Antibody Fv variants against an ArsR-type helix-turn-helix protein

The target is an HTH arsR-type domain-containing protein from the Terrabacteria group, possibly represented here by a single domain.

Target sequence: MDTDTGYIAAGELLKALAAPLRIGIVTELAAGPRCVHELVDALGAPQPLISQHLRVLRGANVVHGARRGREIAYSLTDDHIARIVADAVSHATEGSSHPARVGS

Starting Fv: VH: QVQLQQSGPRLVRPSQTLSLTCAISGDSIDADGATNSWIRQSPSRGLEWLGRTYYDRKWNNDYAVSVKSRITVNPDTSRNQFTLQLNSVTPEDTALYYCARYELGEDKDEETEYYWGQGTLVTVSS VL: QSALTQPASVSGSPGQSITISCTGTSSDVGGLLFVSWYQQHPDKAPKVLLYEDSKRASGVSSRFSGSKSGNTASLTISGLQAEDQADYHCSSLTSSGYVVFGGGTKLTVL

In silico complex, binder last:
């Protein structure tokens, strides 16, 4: 795979992850498989909204669903996705957790 | 193959309750990934989403802020239909009312299906 | 009045391309939330053209395409035809999961 193709693919992945609720969904799934109603409860968002975001993530091959009884259990397709999201969240919150500025 | 058929009175007096019914054929009202909504259209406000009902472990409703003090959407599983009740109507509630349903595909290759009823023009007049 | 802003009207000649804009806020269109587009002929219910920003509904011509950037979504109709004369509506989910619509755009084919 040449470098330009890899950059395009990574860009598409990052677009699929670029919503707060989708970040939340991936974060929840990093801890294990979840059904839609578990994501609703964990994230405090209505089921129609969660389901639509799951469809975006499935289309981007970020999550996959497997039938578990009468429900679908969602899982991340790859542990790399969990790491990418965790690092993004960690980086974004480091600046907010700093104490008051020193020496200004 | 899914079809939505609306029924209900077309003339309502001010202060009364507007009541409309949407019957669904071709799929179950409580199907996974399905959302059943009421939307109205007027020349002055265009299309306006009023609310929805959907099954997630129980029947759930979400209502637009503008009407939530007056609106109720009731599913009826036995008749495979859902109703709109809008209390205390005024002439500003005169509109063409639509029911709508979308069905989110379970497979990543399945398309989302969108269905609309035929519309019911409701006039609120004294 | 409507939560999303569309031009009231646009016009074009057969064979041309036209674009209809739909502008919202960071809490809807700009919040990376899904935009849908509906076509409505006189005295008929709206019919979905595009959903999830740019996916064509079943049976919709490839002449219809969608895009979104920042707080603005766009519907483009290429190879304009007389039957494209209709009203066009955009809608978006909000970050709270509610649905909002644009004011609608009347397309005239001259």
């Amino acid at each position: 795979m040449d470098t330009d193709t890899g950059y395009i693919a990574a860009g598409e992945l990052l677009k699929a992850l670029a919503a707060p609720l989708r970040i939340g969904i991936v974060t929840e799934l990093a801890a294990g498989p979840r059904c839609v109603h578990e994501l609703v409860d964990a994230l405090g968002a209505p089921q129609p909204l969660i389901s639509q975001h799951l469809r975006v993530l499935r289309g981007a091959n970020v999550v996959h669903g497997a039938r578990r009884g009468r429900e679908i259990a969602y899982s991340l397709t790859d542990d790399h996705i969990a790491r990418i999201v965790a690092d993004a969240v960690s980086h974004a919150t480091e600046g907010s957790s700093h104490p008051a500025r020193v020496g200004s | 193959q899914v079809q939505l058929q609306q029924s209900g009175p077309r003339l309502v007096r001010p202060s009364q309750t507007l009541s409309l019914t949407c019957a669904i054929s071709g799929d179950s009202i409580d199907a996974d990934g399905a959302t059943n909504s009421w939307i109205r259209q007027s020349p002055s406000r265009g299309l306006e989403w009023l609310g929805r009902t959907y099954y997630d472990r129980k029947w759930n409703n979400d209502y637009a802020v503008s009407v939530k003090s007056r609106i109720t959407v009731n599913p009826d599983t036995s008749r495979n239909q859902f109703t709109l009740q809008l209390n205390s109507v005024t002439p500003e509630d005169t509109a063409l009312y639509y029911c709508a349903r979308y069905e989110l595909g379970e497979d990543k290759d399945e398309e989302t299906e969108y269905y609309w009823g035929q519309g019911t023009l409701v006039t609120v007049s004294s | 009045q409507s939560a999303l802003t569309q031009p009231a009207s646009v016009s074009g000649s057969p064979g041309q391309s036209i674009t209809i804009s739909c502008t919202g806020t960071s809490s809807d269109v700009g919040g990376l939330l899904f935009v849908s587009w509906y076509q409505q002929h006189p005295d008929k219910a709206p019919k979905v053209l595009l959903y999830e920003d740019s996916k064509r509904a079943s049976g919709v011509s490839s002449r219809f395409s969608g895009s979104k950037s920042g707080n603005t979504a766009s519907l483009t109709i290429s190879g304009l035809q007389a039957e494209d004369q209709a009203d066009y509506h955009c809608s978006s989910l909000t970050s709270s999961g509610y649905v909002v619509f644009g004011g609608g755009t009347k397309l005239t084919v001259l």

The site is mostly helical. It centres on the stretch from Gln47 to Gly59, flanked by Ala18 to Arg22, His37 to Asp41, and the strand residues Arg67 and Ile72. Binder residues carry H: or L: for the heavy or light chain, target residues have no prefix, and numbering is sequential along each chain. All structures and binding effects described here are computed, not measured. Each candidate is compared with its template, the best design so far, initially the starting Fv.

1. Introducing H:R52E and L:S95I decreases predicted affinity. H:Arg52 rests against Pro48, which the shorter glutamate only grazes, while position L:95 stays at the fringe of Leu49. L:Leu93 gains contact with Leu49. Poorer cover of the proline is a plausible cause, though the substitutions are not separated.

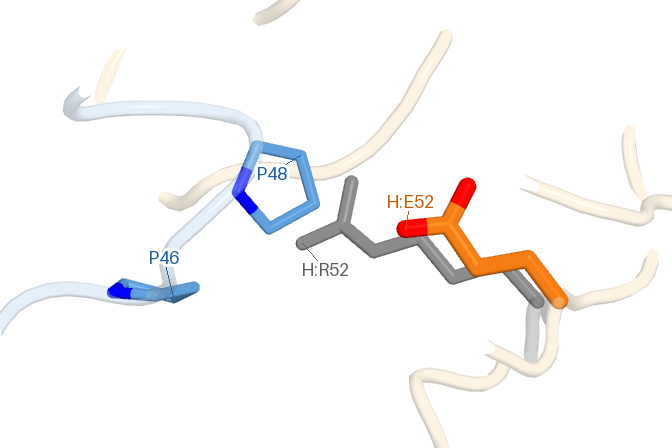
H:R52E near Pro46 and Pro48, with the old side chain gray, the new one orange and target residues blue. Each close-up shows one of several predicted models, with close polar atoms joined by dashes; the text counts only contacts that most of the models share.

2. The L:L93S change is about neutral for modelled binding. Leucine lies against Gln52, and the small, polar serine hardly reaches it, so this contact appears to contribute little. The template keeps leucine.

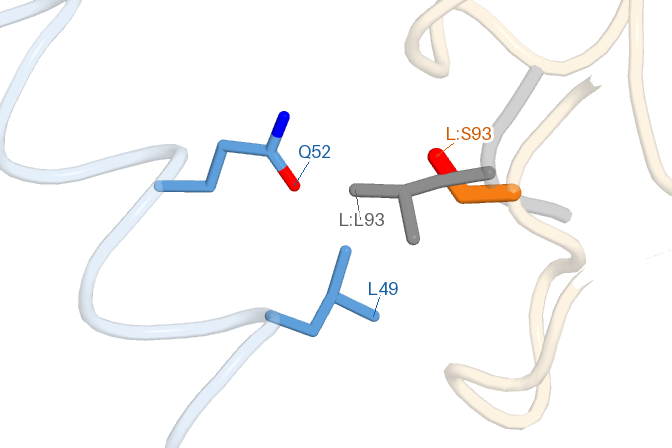
L:L93S with target Leu49 and Gln52.

3. The expected effect of H:Y54S with L:K55E on affinity is detrimental. Serine trades the ring's packing on Pro48 for a hydrogen bond to Gln47, and H:Asp56 and H:Arg57 gain hydrogen bonds to His37. L:Glu55 removes a positive charge near Arg55 but finds no lasting partner. The polar gains may not repay the loss of an aromatic face against proline.

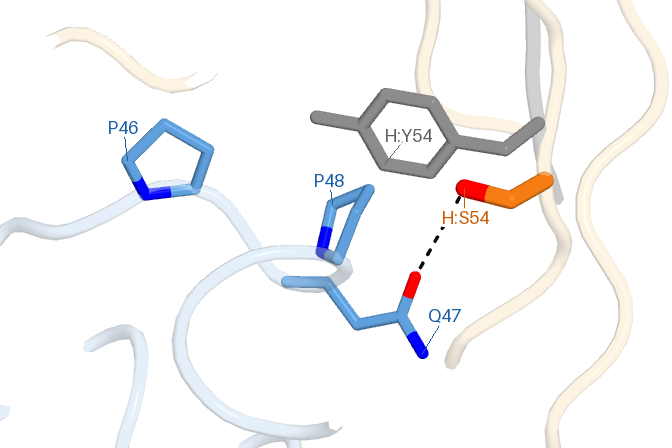
H:Y54S with target Pro46, Gln47 and Pro48.

4. All told, the H:R52L candidate is predicted to bind far more weakly. Leucine loses arginine's contact with Pro48, and new packing of L:Leu33 on Gln52 does not compensate. Hydrophobicity alone seems insufficient here, perhaps because reaching the proline takes a longer side chain.

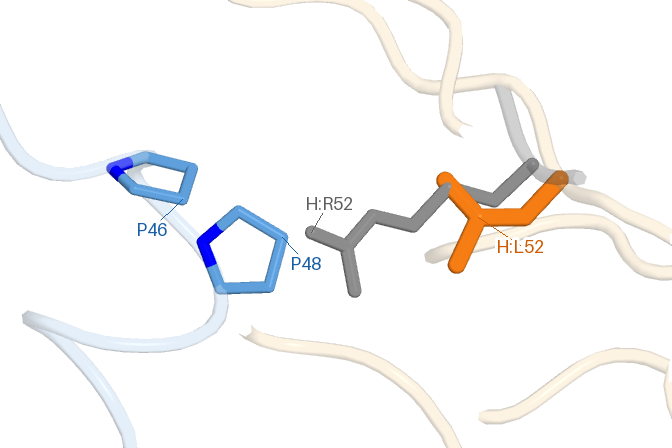
H:R52L with target Pro46 and Pro48.

5. Introducing H:R52V lowers computed affinity. Valine also fails to hold Pro48, while H:Tyr102 replaces L:Leu93 in packing against Gln52. This again suggests a need for reach, although the contacts do not explain why leucine fares worse than valine.

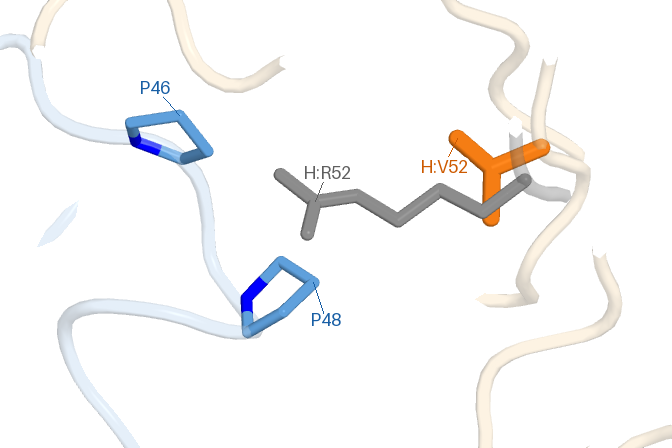
H:R52V with target Pro46 and Pro48.

6. The paired L:G31Y and L:L32G change helps predicted binding. L:Gly31 has no stable contact, whereas tyrosine lays its ring against Ala19 and His53. L:Leu32 only brushes Arg22, whereas glycine forms a backbone hydrogen bond with it. Packing on Gln52 passes from L:Phe34 to L:Leu33. Added aromatic surface and a more flexible CDR-L1 may both contribute, and both substitutions enter the template.

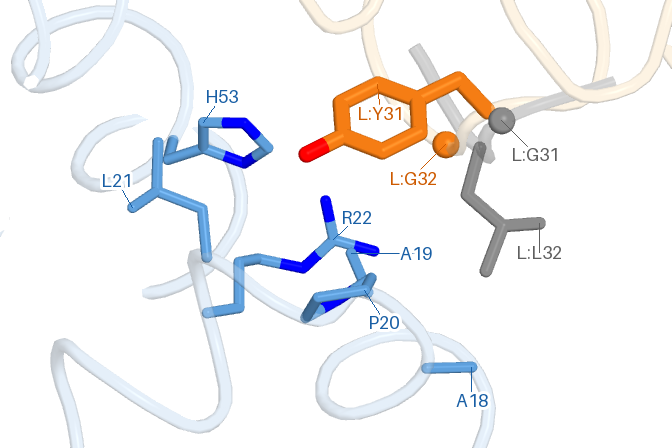
L:G31Y and L:L32G with target Ala18 to Arg22 and His53.

7. For H:E103D, essentially no effect on affinity is expected. Neither acid engages the target steadily, so shortening the side chain while keeping its charge probably disturbs little. The template stands.

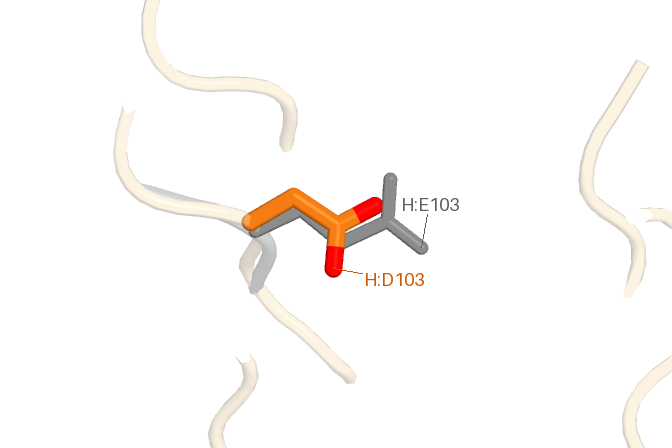
H:E103D, with no target residue near enough to draw.

8. Overall, the H:G105Y candidate is modelled to bind about as well as the template. Glycine's backbone hydrogen bonds to Arg55 and Arg58 give way to glancing contact. Meanwhile H:Asp109 forms a salt bridge with Arg58 and H:Thr35 meets Pro48, which may balance the loss. Glycine stays.

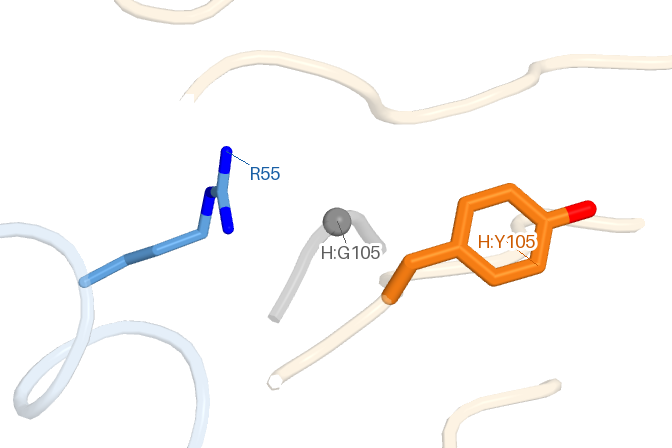
H:G105Y with target Arg55.

9. Introducing H:L104Y and H:E106S reduces predicted affinity. Tyrosine keeps leucine's contact with Ser51, reaches Pro48, and exchanges packing on Arg55 for a backbone hydrogen bond. Serine gives up glutamate's salt bridge with Arg67, packing on Ile72 and backbone hydrogen bond to Arg58. Elsewhere, H:Gly105 releases Arg55 and L:Tyr31 leaves Ala19 and His53. Either the missing acid or the bulkier ring could be responsible.

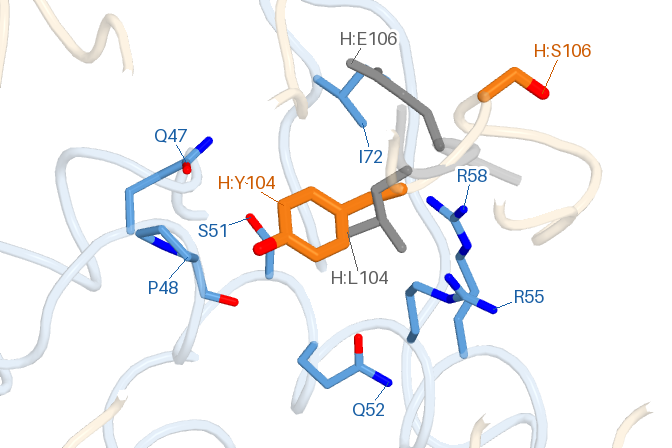
H:L104Y and H:E106S with target residues including Pro48, Ser51, Arg55, Arg58 and Ile72.

10. The L:L33G change improves computed binding. Leucine's packing on Gln52 and His53 disappears, but L:Phe34 takes up both residues and L:Glu52 gains a hydrogen bond to Gln52. Removing the side chain may let these neighbours settle against the helix. That apparently outweighs the contacts lost between L:Tyr31 and His53, L:Gly32 and Arg22, and L:Phe34 and Arg55. This candidate becomes the template.

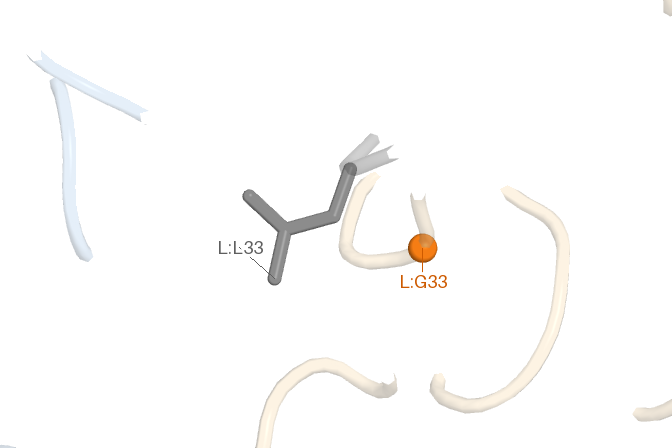
L:L33G, with the old binder laid onto the new pose and no target residue near enough to draw.

11. The predicted effect of H:G105R with L:E52W on affinity is unfavorable. Tryptophan preserves a hydrogen bond to Gln52 and contact with Arg55, but cannot replace glutamate's salt bridge to that arginine. H:Arg105 makes no lasting contact, and Arg55 loses its backbone hydrogen bonds with positions H:105 and H:110, along with packing from H:Leu104. The pair seems to dismantle the surroundings of Arg55.

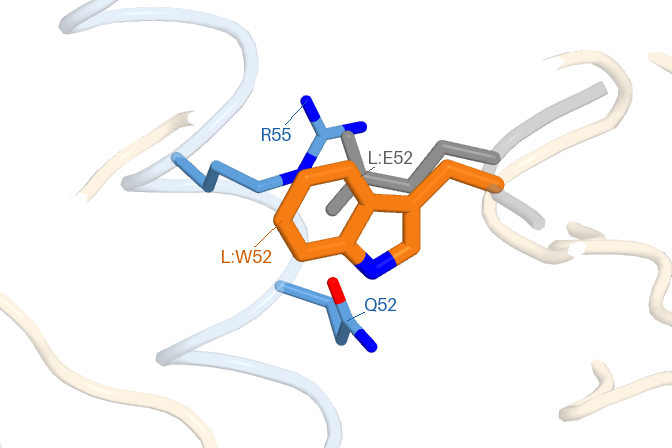
L:E52W with target Gln52 and Arg55.

12. Taken together, H:Y54K and L:Y31R give a candidate expected to bind far more weakly. H:Tyr54 covers Gln47 and Pro48, while lysine merely skims Gln47 and Ser51. L:Tyr31 sits on Pro20 in this template, while arginine finds no steady partner. The salt bridge from H:Arg57 to Asp41 also goes. Flexible cations are probably poor substitutes for rings against these prolines, though each substitution's share is unknown.

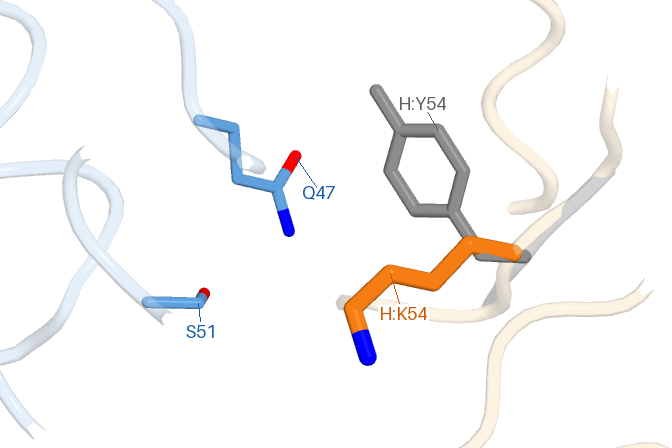
H:Y54K with target Gln47 and Ser51, the old binder laid onto the new pose.

13. Introducing H:Y54S and H:L104P sharply decreases modelled affinity. Serine scarcely reaches Gln47 and Pro48. Proline retains only a trace of contact with Arg55, where leucine spans Ser51, Gln52 and Arg55, and it may also constrain CDR-H3. Hydrogen bonds to His37 appear as the Asp41 salt bridge breaks. Losing packing at both positions is the likely cost.

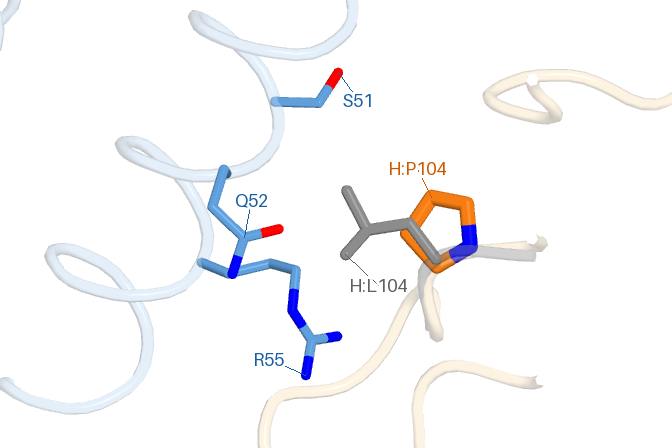
H:L104P with target Ser51, Gln52 and Arg55.

14. The H:D56G change is roughly neutral for predicted binding. Aspartate's contact with Gln47 fades and H:Arg57 loses its salt bridge with Asp41, while L:Phe34 picks up Leu49. Neither lost interaction appears essential. The template keeps aspartate.

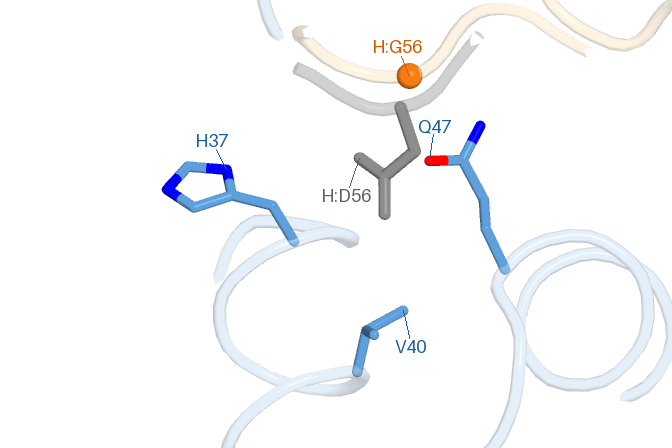
H:D56G with target His37, Val40 and Gln47.

15. From L:S95R, no appreciable effect on affinity is expected. Serine grazes Leu49, whereas the longer arginine lies against Pro20, and L:Tyr31 adds contact with Ala18. These peripheral gains may be too small to repay ordering a flexible side chain. Serine stays.

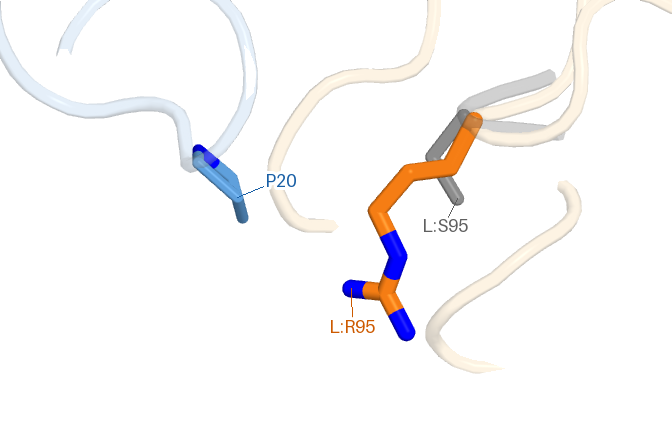
L:S95R with target Pro20.

16. On balance, the H:T112D candidate is predicted to bind much like the template. Aspartate turns threonine's faint contact with Arg55 into a salt bridge, and H:Tyr102 gains a hydrogen bond to Gln52. However, H:Glu110 loses its backbone hydrogen bond to Arg55. Since that arginine already pairs with L:Glu52, another acid may be redundant. Threonine stays.

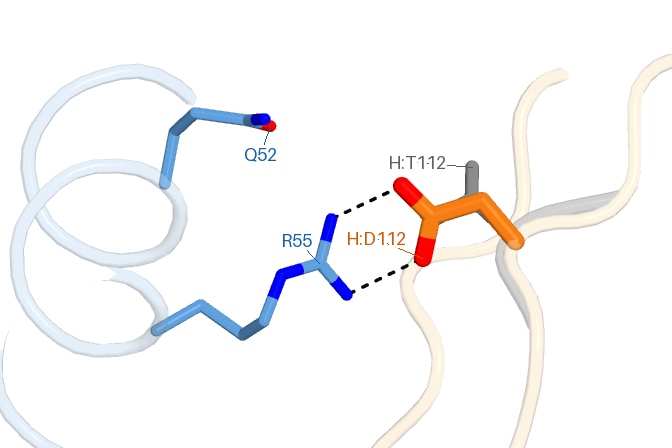
H:T112D with target Gln52 and Arg55.

17. Introducing H:Y102L leaves computed affinity about unchanged. The tyrosine hydrogen-bonds to Gln52 in the starting Fv but only brushes Pro48 in this template. Leucine has no steady contact, so little seems to be lost. The substitution is not carried forward.

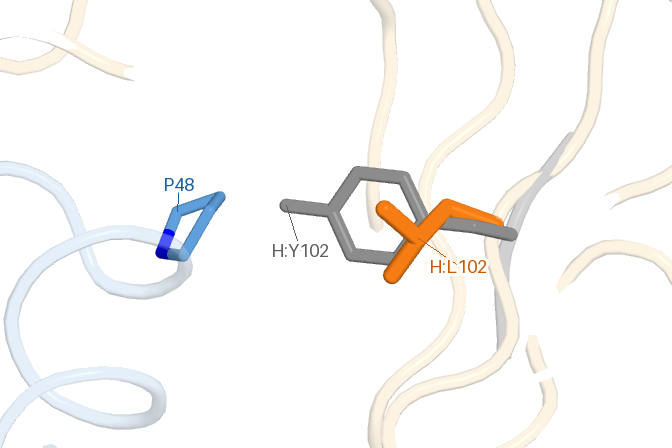
H:Y102L with target Pro48.

The best design is candidate 10, carrying L:G31Y, L:L32G and L:L33G. It is predicted to bind far better than the starting Fv, and its interface is modelled with confidence.

Final Fv: VH: QVQLQQSGPRLVRPSQTLSLTCAISGDSIDADGATNSWIRQSPSRGLEWLGRTYYDRKWNNDYAVSVKSRITVNPDTSRNQFTLQLNSVTPEDTALYYCARYELGEDKDEETEYYWGQGTLVTVSS VL: QSALTQPASVSGSPGQSITISCTGTSSDVGYGGFVSWYQQHPDKAPKVLLYEDSKRASGVSSRFSGSKSGNTASLTISGLQAEDQADYHCSSLTSSGYVVFGGGTKLTVL

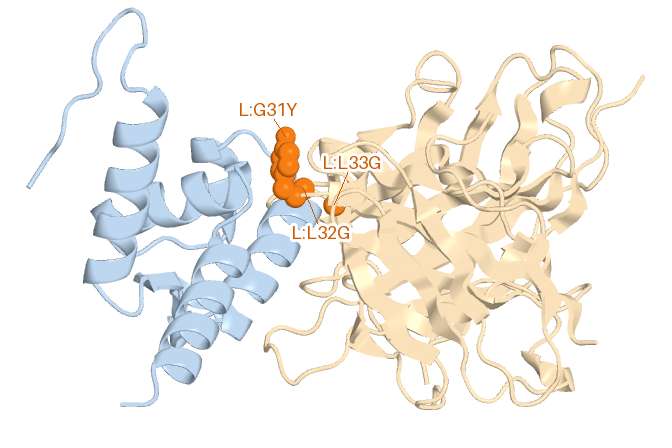
The final complex, with the target pale blue, the binder pale orange and side chains that differ from the start as orange spheres.

Against this target, the predictions favor covering the prolines with long or aromatic side chains. Pro48 is met by H:Arg52, which outperforms glutamate, leucine and valine, and by H:Tyr54, while Pro20 is met by L:Tyr31. Glycines at L:32 and L:33 suit CDR-L1, with L:Phe34 lying across Gln52, His53 and Val56. Around Arg55, the favored arrangement combines an acid at L:52, leucine at H:104 and backbone hydrogen bonds from CDR-H3, with H:Glu106 extending toward Ile72. The evidence for both tyrosines, L:Gly32, L:Glu52, H:Leu104 and H:Glu106 comes only from paired substitutions, so their individual weights remain uncertain.

The predictions argue against shortening H:Arg52, restoring leucine at L:33, exchanging the proline-facing rings for small or charged residues, and stripping Arg55 of its partners. They show no clear reward for extra peripheral contact at L:95 or another acid beside Arg55.